# A nanobody against the dsRNA-binding fold of Dicer-like protein 2

An exposed patch of β-strands poses a mixed chemical problem. A binder must cover nonpolar side chains while finding partners for the charges and backbone groups that it takes out of water. The patch here, together with an adjoining loop, belonged to the Dicer dsRNA-binding fold domain of Dicer-like protein 2 from *Phaeosphaeria nodorum*. All structures and binding effects came from a model's assessment of the interface, not from measurement.

Target sequence: ASQHLHHFCSILGAGPYIDNRPQFEFTEIRPGVITARVILPLTVDPEVRTACALDTWATEKMAKQDAAFEAYKALYVAGLVNDNLLPARQEADDE

Starting nanobody (VHH): QLQLVESGGGLVQPGGSLRLSCEASGFISSIKGEGWYRQAPGKQRELVAFILSSGNIDYADSVKGRFTISRDNAKNTVYLQMNSLRPEDTAIYYCAALPAMGYYYRFYWGKGTPVTVSS

Structure prediction before any mutation:
């Protein structure tokens, strides 16, 4: 999920002076119990720009994957990615 | 700003019960998790109970079976029911909240409410 989310963000382009990589933040609610959130680039709609892990995990890696999956779900529900984890095609001419 | 106000602390005999409340006010949407931490004199602050917005709960081993955390979303209030209290539960109890959105992914803390368990 995290690798697919990184790929999604890299395809979107960075816009001027904006890092196009997802940013992960972790919180340890107690030693060995970690949750996470992800912040997507500013080019992503604000309503779906952040997502949080649903659960806590023993490692940052697992918490990161949970948060990334939640971000992907939000993007999918919003119609911003397709079933292959790629940005949904703009319908420029038929659009 | 998000503000947390605790209530319900006090002096209680061993074996007694207390119910702590933490009411959130201000900008209160998008809270990802809330919980209770405690700090006894000379000790580090430690988790007591934490509830995520998903409903998942983590308790410290020392309080499992005696303490129950719950949340009333309509009142933006989290509760800690403390039963079978022991002298080692004596501490200042702090409410904590972890926002899901905003510039910082860090805890907001209440001022704390003292709990003393003593004969």
């Amino acid at each position: 999920a995290s690798q697919h989310l990184h790929h999604f963000c890299s395809i979107l382009g960075a816009g001027p002076y904006i890092d196009n990589r997802p940013q992960f933040e972790f919180t340890e609610i107690r030693p060995g119990v970690i949750t996470a959130r992800v912040i997507l680039p500013l080019t992503v709609d604000p309503e779906v720009r952040t997502a949080c892990a649903l659960d806590t995990w023993a490692t940052e890696k697992m918490a990161k994957q949970d948060a990334a999956f939640e971000a992907y779900k939000a993007l999918y529900v919003a119609g911003l990615v397709n079933d292959n984890l790629l940005p949904a095609r703009q319908e420029a001419d038929d659009e | 700003q998000l503000q947390l106000v605790e209530s319900g602390g006090g002096l209680v005999q061993p074996g007694g019960s207390l119910r702590l409340s933490c009411e959130a006010s201000g900008f209160i949407s998008s809270i990802k998790g809330e919980g209770w931490y405690r700090q006894a004199p000379g000790k580090q602050r430690e988790l007591v109970a934490f509830i995520l917005s998903s409903g998942n709960i983590d308790y410290a081993d020392s309080v499992k079976g005696r303490f129950t955390i719950s949340r009333d979303n309509a009142k933006n209030t989290v509760y800690l029911q403390m039963n079978s209290l022991r002298p080692e539960d004596t501490a200042i109890y702090y409410c904590a909240a972890l926002p899901a959105m905003g510039y910082y992914y860090r805890f907001y803390w209440g001022k704390g409410t003292p709990v003393t368990v003593s004969s």

Residues are numbered sequentially along each chain, not by an antibody scheme.

In the starting model, the nanobody's Y37, L47, F50 and D58 gathered around target I29 and R30. Its K32, L52, S54 and N56 met the target segment from C52 to D55, while CDR3 lay across the strands carrying target T27 and R37. Each mutant was built on, and compared with, the current lead, initially this starting design.

## 1. D58L/A100N/Y105W

D58L/A100N/Y105W was predicted to be neutral. In CDR2, L58 gave up the salt bridge to target R30 and leaned on target I29 instead. In CDR3, N100 reached target C52, and the larger ring of W105 added target T35 and C52. Meanwhile, binder L52 and S54 each lost an interaction with the target loop, so gains and losses may have cancelled. The starting design remained the current lead.

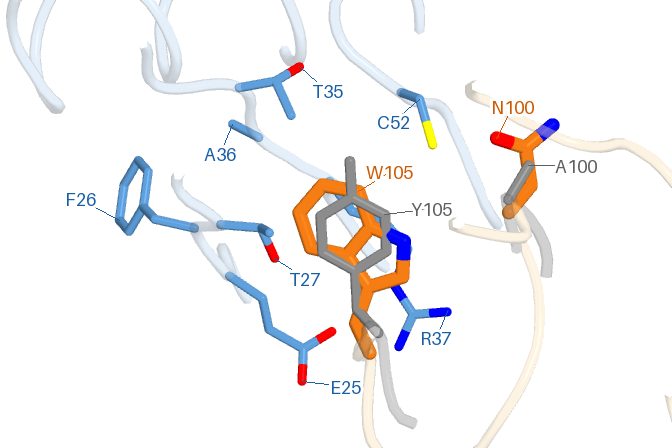
Y105W and A100N near target T27, T35, R37 and C52, with old side chains in gray, new ones in orange and target residues in blue. The close-ups each come from a single predicted structure, whose polar contacts are dashed; some don't hold up in repeat predictions, and the text doesn't count them.

## 2. L52H/Y105H

With L52H/Y105H, predicted binding was weaker. Binder L52 had rested against target D55, and Y105 had spanned target E25, F26, T27, A36 and R37. Histidine is more polar than leucine and smaller than tyrosine, so either contact could have suffered. The mutant could not be placed reliably, leaving its contacts unknown.

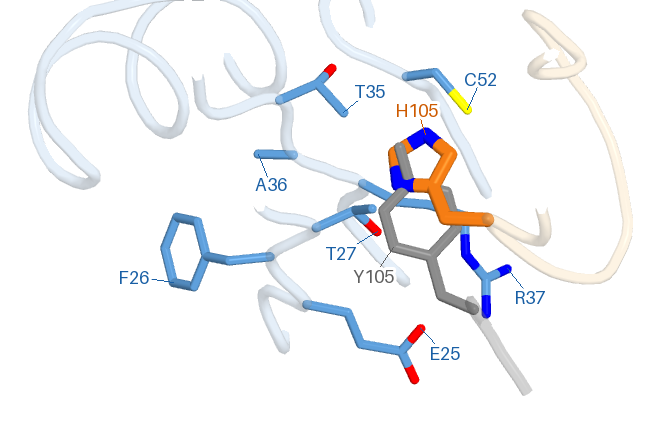
Y105H beside target E25, F26, T27 and R37.

## 3. L52V/Y104W

L52V/Y104W was expected to hurt binding. Valine shortened the CDR2 side chain that had reached target D55, while tryptophan enlarged a CDR3 residue that had only grazed target R37. Lost reach and added bulk were both plausible causes, but there was no dependable complex to distinguish them.

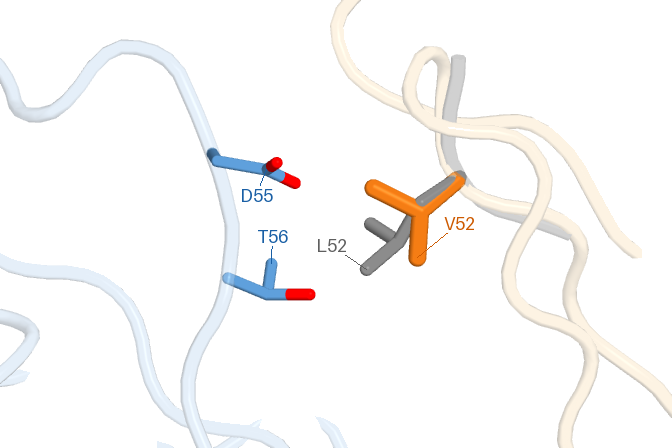
L52V near target D55 and T56, with the old binder overlaid on the new pose.

## 4. F107Q

The single mutation F107Q was predicted to be deleterious. This CDR3 phenylalanine had covered target T27 and I29, and the binding mode became uncertain without it. Glutamine's amide is costly to remove from water without a hydrogen-bond partner, so the result suggested a preference for a nonpolar residue here.

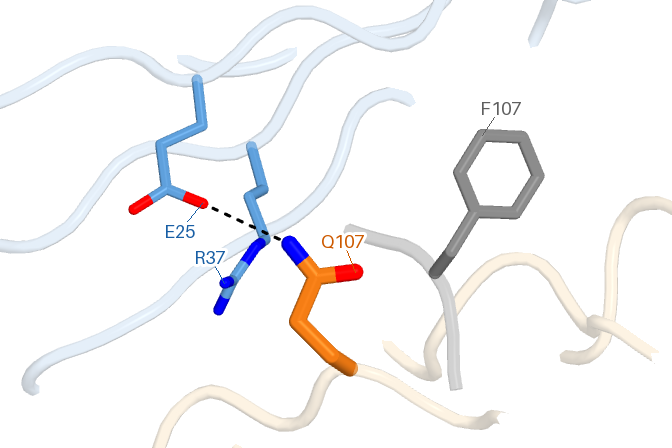
F107Q with target E25 and R37, the old binder superimposed on the new pose.

## 5. D58E

D58E was expected to reduce affinity. Binder D58 had formed a salt bridge with target R30, and glutamate kept that charge while adding one methylene. The extra length may have fitted poorly in this particular background, although no trustworthy geometry emerged to show it. Conserving charge did not guarantee the same outcome.

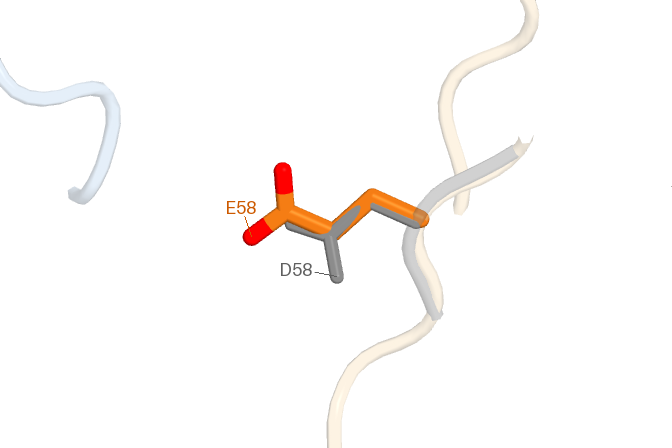
D58E with the old binder laid onto the new pose and no target residue near enough to draw.

## 6. K32L/G102K/Y105A

Predicted binding hardly changed with K32L/G102K/Y105A. In CDR1, L32 lost the hydrogen bond to the backbone of target A53 but touched target T35 as well as C52. Binder K102 kept a backbone hydrogen bond to target R37, though its charge lay near the similarly positive target R49. Binder A105 retained only the target R37 contact. New interactions, including a backbone bond from binder M101 to that arginine, may have compensated. None of these mutations was kept.

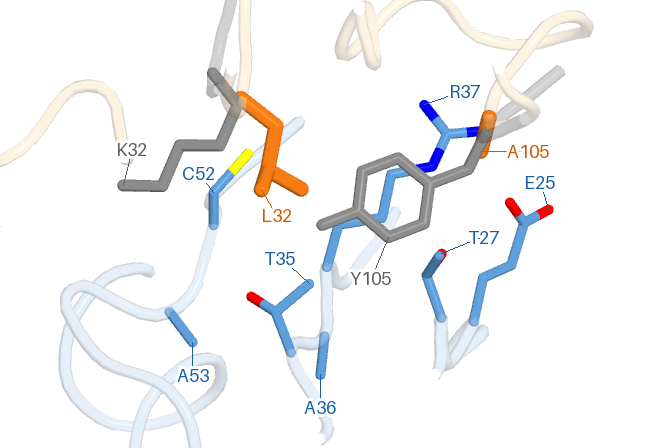
Y105A and K32L among target T27, T35, R37, C52 and A53.

## 7. S54W/Y105S

S54W/Y105S weakened predicted binding. The small binder S54 had hydrogen-bonded to the backbone of target L54, where tryptophan may have been too bulky. Serine at binder position 105 also removed the ring lying over the strands. The modelled placement was too uncertain to support either explanation over the other.

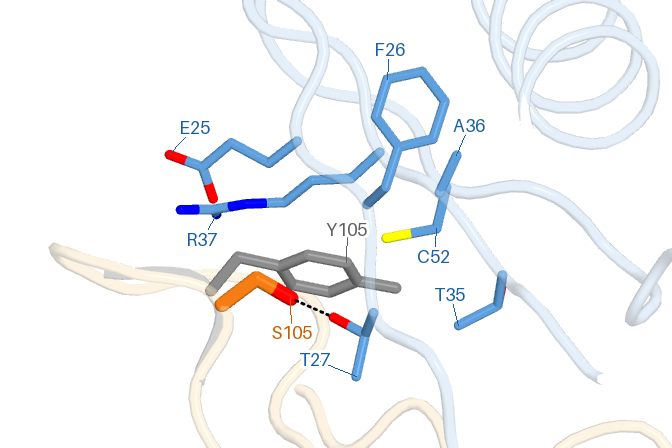
Y105S alongside target E25, T27, A36 and R37.

## 8. Y105E

On its own, Y105E was predicted to be neutral. Glutamate surrendered most of tyrosine's broad packing but made a hydrogen bond to target T27 and a salt bridge to target R37, at the price of approaching the negative target E25. Polar interactions apparently could substitute for the ring in this background. The current lead kept its tyrosine.

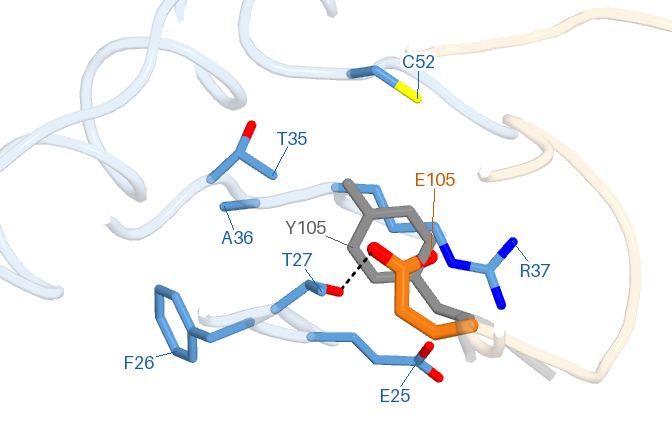
Y105E with target E25, T27 and R37 among its neighbours.

## 9. L98N/M101V

The CDR3 pair L98N/M101V was expected to reduce affinity. Binder L98 had sat against target T27, whereas M101 had only skimmed target R37 and T50. Replacing leucine with a polar amide was a plausible cost, but neither mutation was tested alone, and the new contacts could not be assigned.

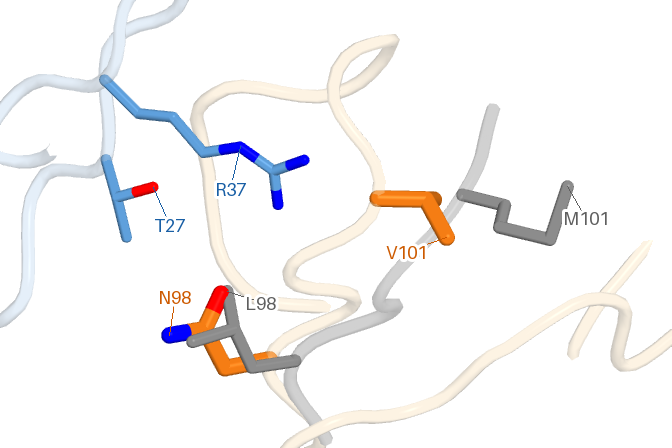
L98N and M101V near target T27 and R37, with the old binder overlaid on the new pose.

## 10. Y59W/Y105W

Y59W/Y105W was expected neither to help nor to hurt. CDR2 position 59 stayed at the fringe of target R30, and W105 again extended to target T35 and C52. As in mutant 1, binder L52 and S54 lost interactions with the target loop, and here A100 also lost its backbone bond to target R37. The larger ring may have gained local contact at the expense of fit elsewhere.

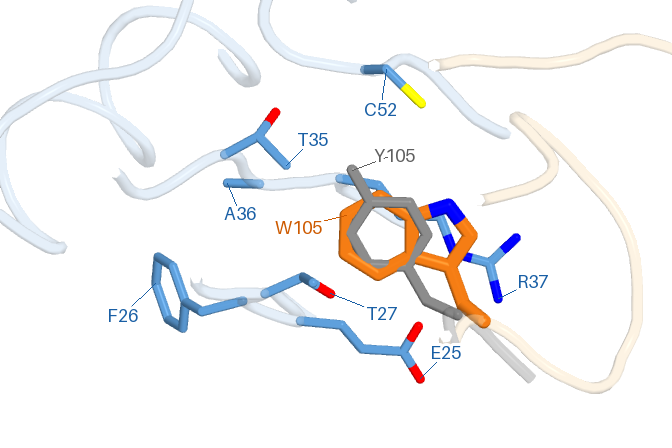
Y105W against target T27, T35, R37 and C52.

## 11. L52Y/Y105R

L52Y/Y105R was predicted to be deleterious. Tyrosine might have crowded target D55, and arginine might have been repelled by target R37, but the model settled on no reliable arrangement. Histidine, valine and tyrosine at binder position 52 had now all accompanied weaker predicted binding. That hinted at a preference for leucine, although each had come with a second mutation.

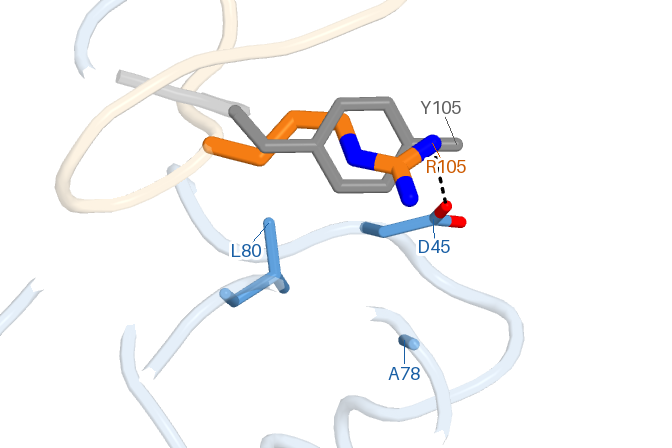
Y105R with target D45, A78 and L80, the old binder superimposed on the new pose.

## 12. M101E/Y104P

Predicted binding was stronger with M101E/Y104P, which became the current lead. Binder E101 settled against target T50, which methionine had merely brushed, while P104 remained peripheral. The backbone hydrogen bond to target R37 passed from binder G102 to Y103, and F107 left target T27. Proline restricts backbone rotation and may have favored this CDR3 arrangement, but the gain could not be credited to either mutation alone.

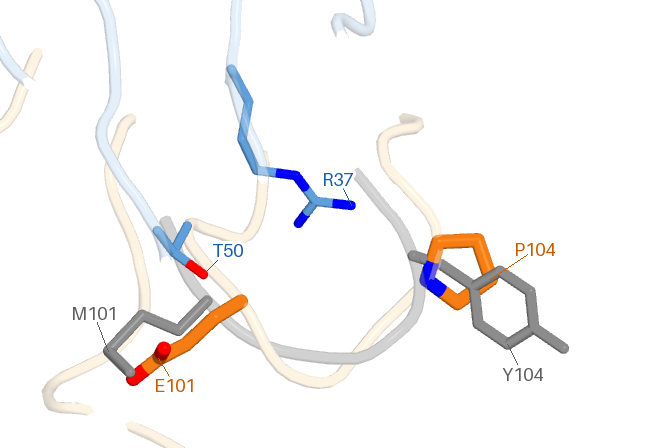
M101E and Y104P beside target R37 and T50.

## 13. S54G

S54G was predicted to be neutral and was not carried forward. Glycine lost the hydrogen bond to the backbone of target L54 and most of the packing there, while binder N56 gained contact with target D55. An exposed hydrogen bond often contributes little because water can replace it, which may explain the tolerance.

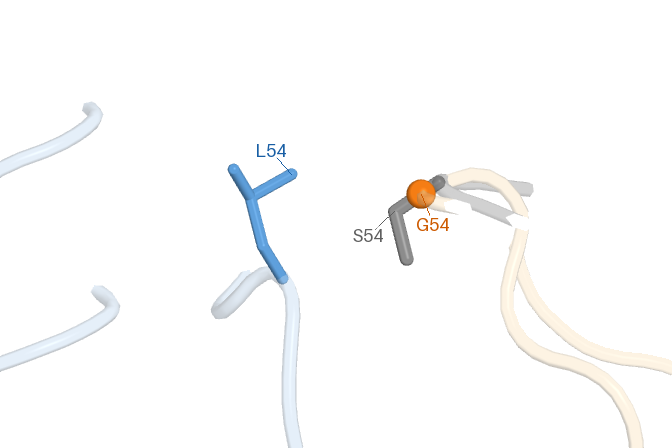
S54G next to target L54.

## 14. K32H/D58E/F107M

K32H/D58E/F107M was expected to enhance affinity greatly, and all three mutations entered the current lead. Binder K32 had by this stage contacted only target C52; H32 added packing against target T35 and a hydrogen bond to the backbone of target A53. Binder E58 kept the contact with target I29 and the salt bridge to R30 while extending to V33. Binder M107 stayed on target I29, now joined by framework L47, although N56 lost its hydrogen bond to target D55.

D58E alone had weakened predicted binding in mutant 5. Either its effect depended on the surrounding mutations, or its companions here outweighed its cost.

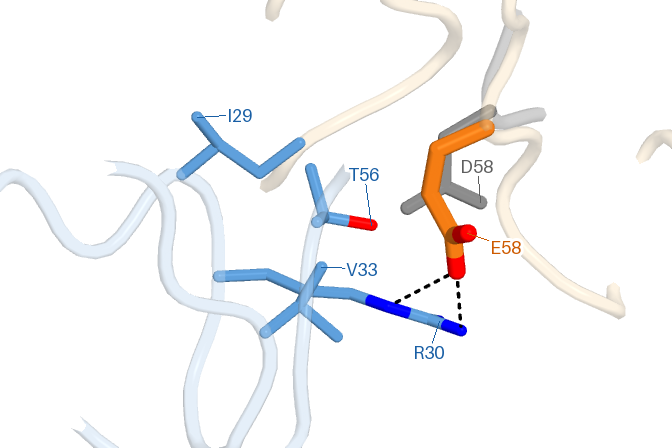
D58E among target I29, R30, V33 and T56.

## 15. M107L

M107L was predicted to be slightly beneficial and joined the current lead. Leucine lost methionine's packing against target I29 and made only glancing contact with target T27, so the contacts did not explain the gain. A nonpolar side chain less flexible than methionine may have helped support CDR3 itself.

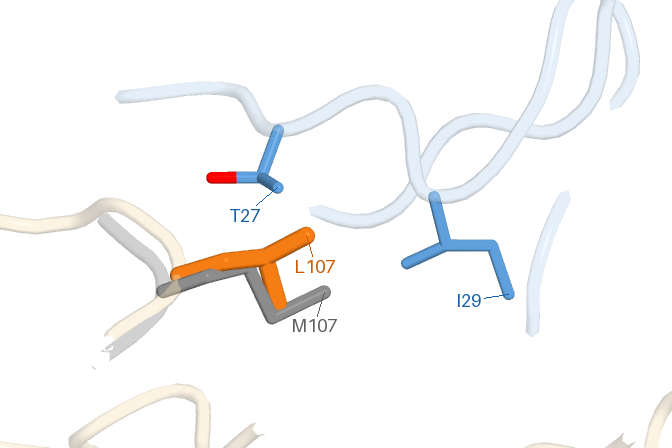
M107L near target T27 and I29.

## 16. P104D

P104D left predicted binding essentially unchanged, so proline stayed. Both residues lay at the edge of target R37, and aspartate formed no salt bridge despite its complementary charge. Proline's rigidity therefore seemed dispensable in this background, a reason for caution in crediting it for mutant 12.

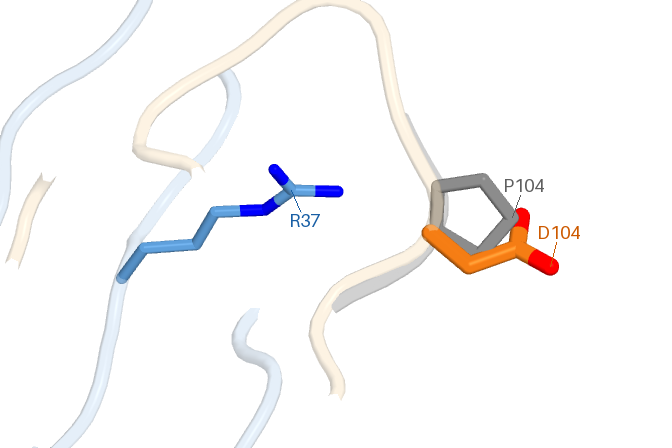
P104D beside target R37.

## 17. E58Y/E101A/Y105D

E58Y/E101A/Y105D was expected to hurt binding. Binder Y58 replaced the salt bridge to target R30 with a hydrogen bond and lost target I29, while A101 still touched target T50. Binder D105 hydrogen-bonded to target T27 but gave up target F26 and A36 and put negative charge near target E25. Weaker charge pairing and reduced packing were plausible causes. Because Y105E had been tolerated earlier, repulsion alone was an unconvincing explanation.

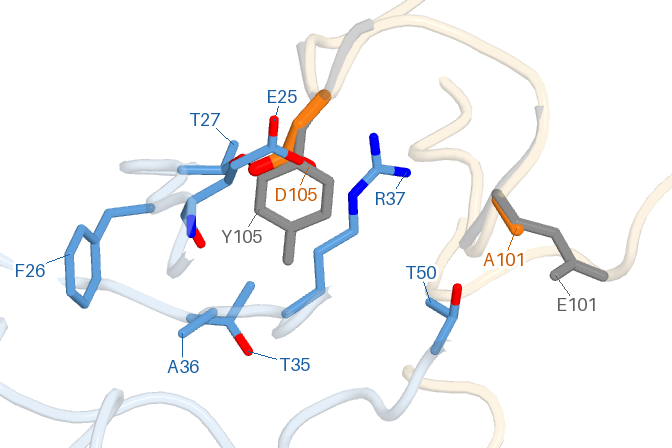
Y105D and E101A with target E25, T27, R37 and T50.

## 18. Y59A

Y59A was predicted to be neutral, and the current lead stood. Neither tyrosine nor alanine made appreciable contact with target R30, consistent with a CDR2 side chain that contributed little to the interface. Binder E101 also slipped away from target T50 without an evident penalty.

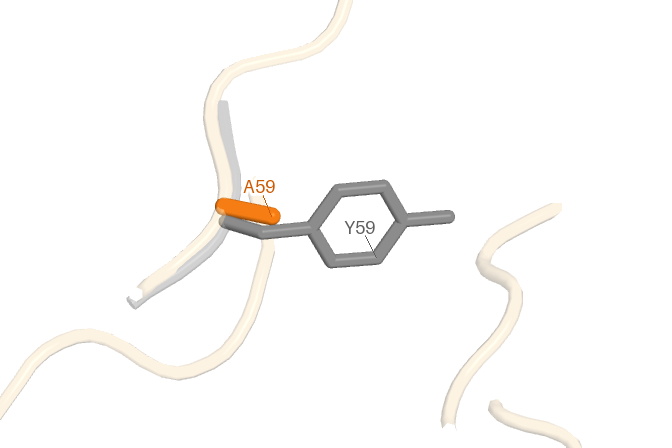
Y59A, with no target residue close enough to be shown.

## The final design and what this target wants

The best design carried K32H/D58E/M101E/Y104P/F107L. Its predicted binding was far stronger than that of the start, and its interface was modelled with confidence.

Final sequence: QLQLVESGGGLVQPGGSLRLSCEASGFISSIHGEGWYRQAPGKQRELVAFILSSGNIEYADSVKGRFTISRDNAKNTVYLQMNSLRPEDTAIYYCAALPAEGYPYRLYWGKGTPVTVSS

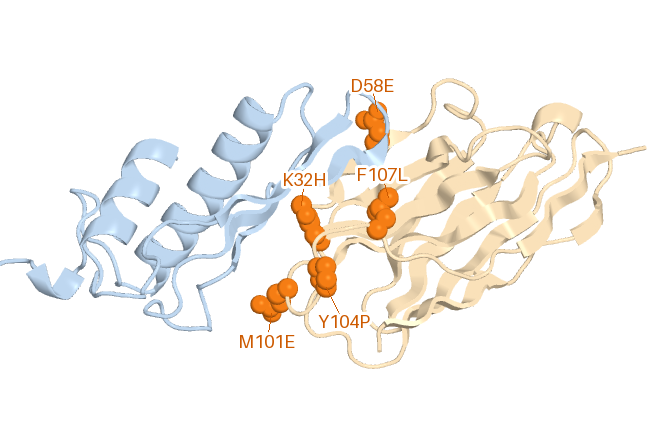
The whole final complex, with the target in pale blue, the binder in pale orange and side chains that differ from the start as orange spheres.

The predictions favored a nonpolar surround for target I29, supplied by binder Y37, L47 and F50, next to an acid at binder position 58 paired with target R30. Glutamate was favored there only in company with H32, a nonpolar residue at 107 and the altered CDR3. Toward the target loop, the preferred design combined packing with hydrogen bonds to the target backbone through binder H32, S54 and N56, with L52 against target D55. Glycine also served at binder position 54.

Across the strands, the predictions favored binder L98 on target T27, backbone bonds from A100 and Y103 to target R37, and leucine slightly over methionine at binder position 107. Binder Y105 gave broad coverage, though some replacements were tolerated, and E101 rested on target T50. Binder positions 59 and 104 looked permissive.

The predictions argued against glutamine at binder position 107 and against D58E alone in the starting design. Less firmly, because the mutations came in groups, they discouraged replacing L52, adding bulk at 54, making 98 polar or removing the charge at 58 together with the ring at 105.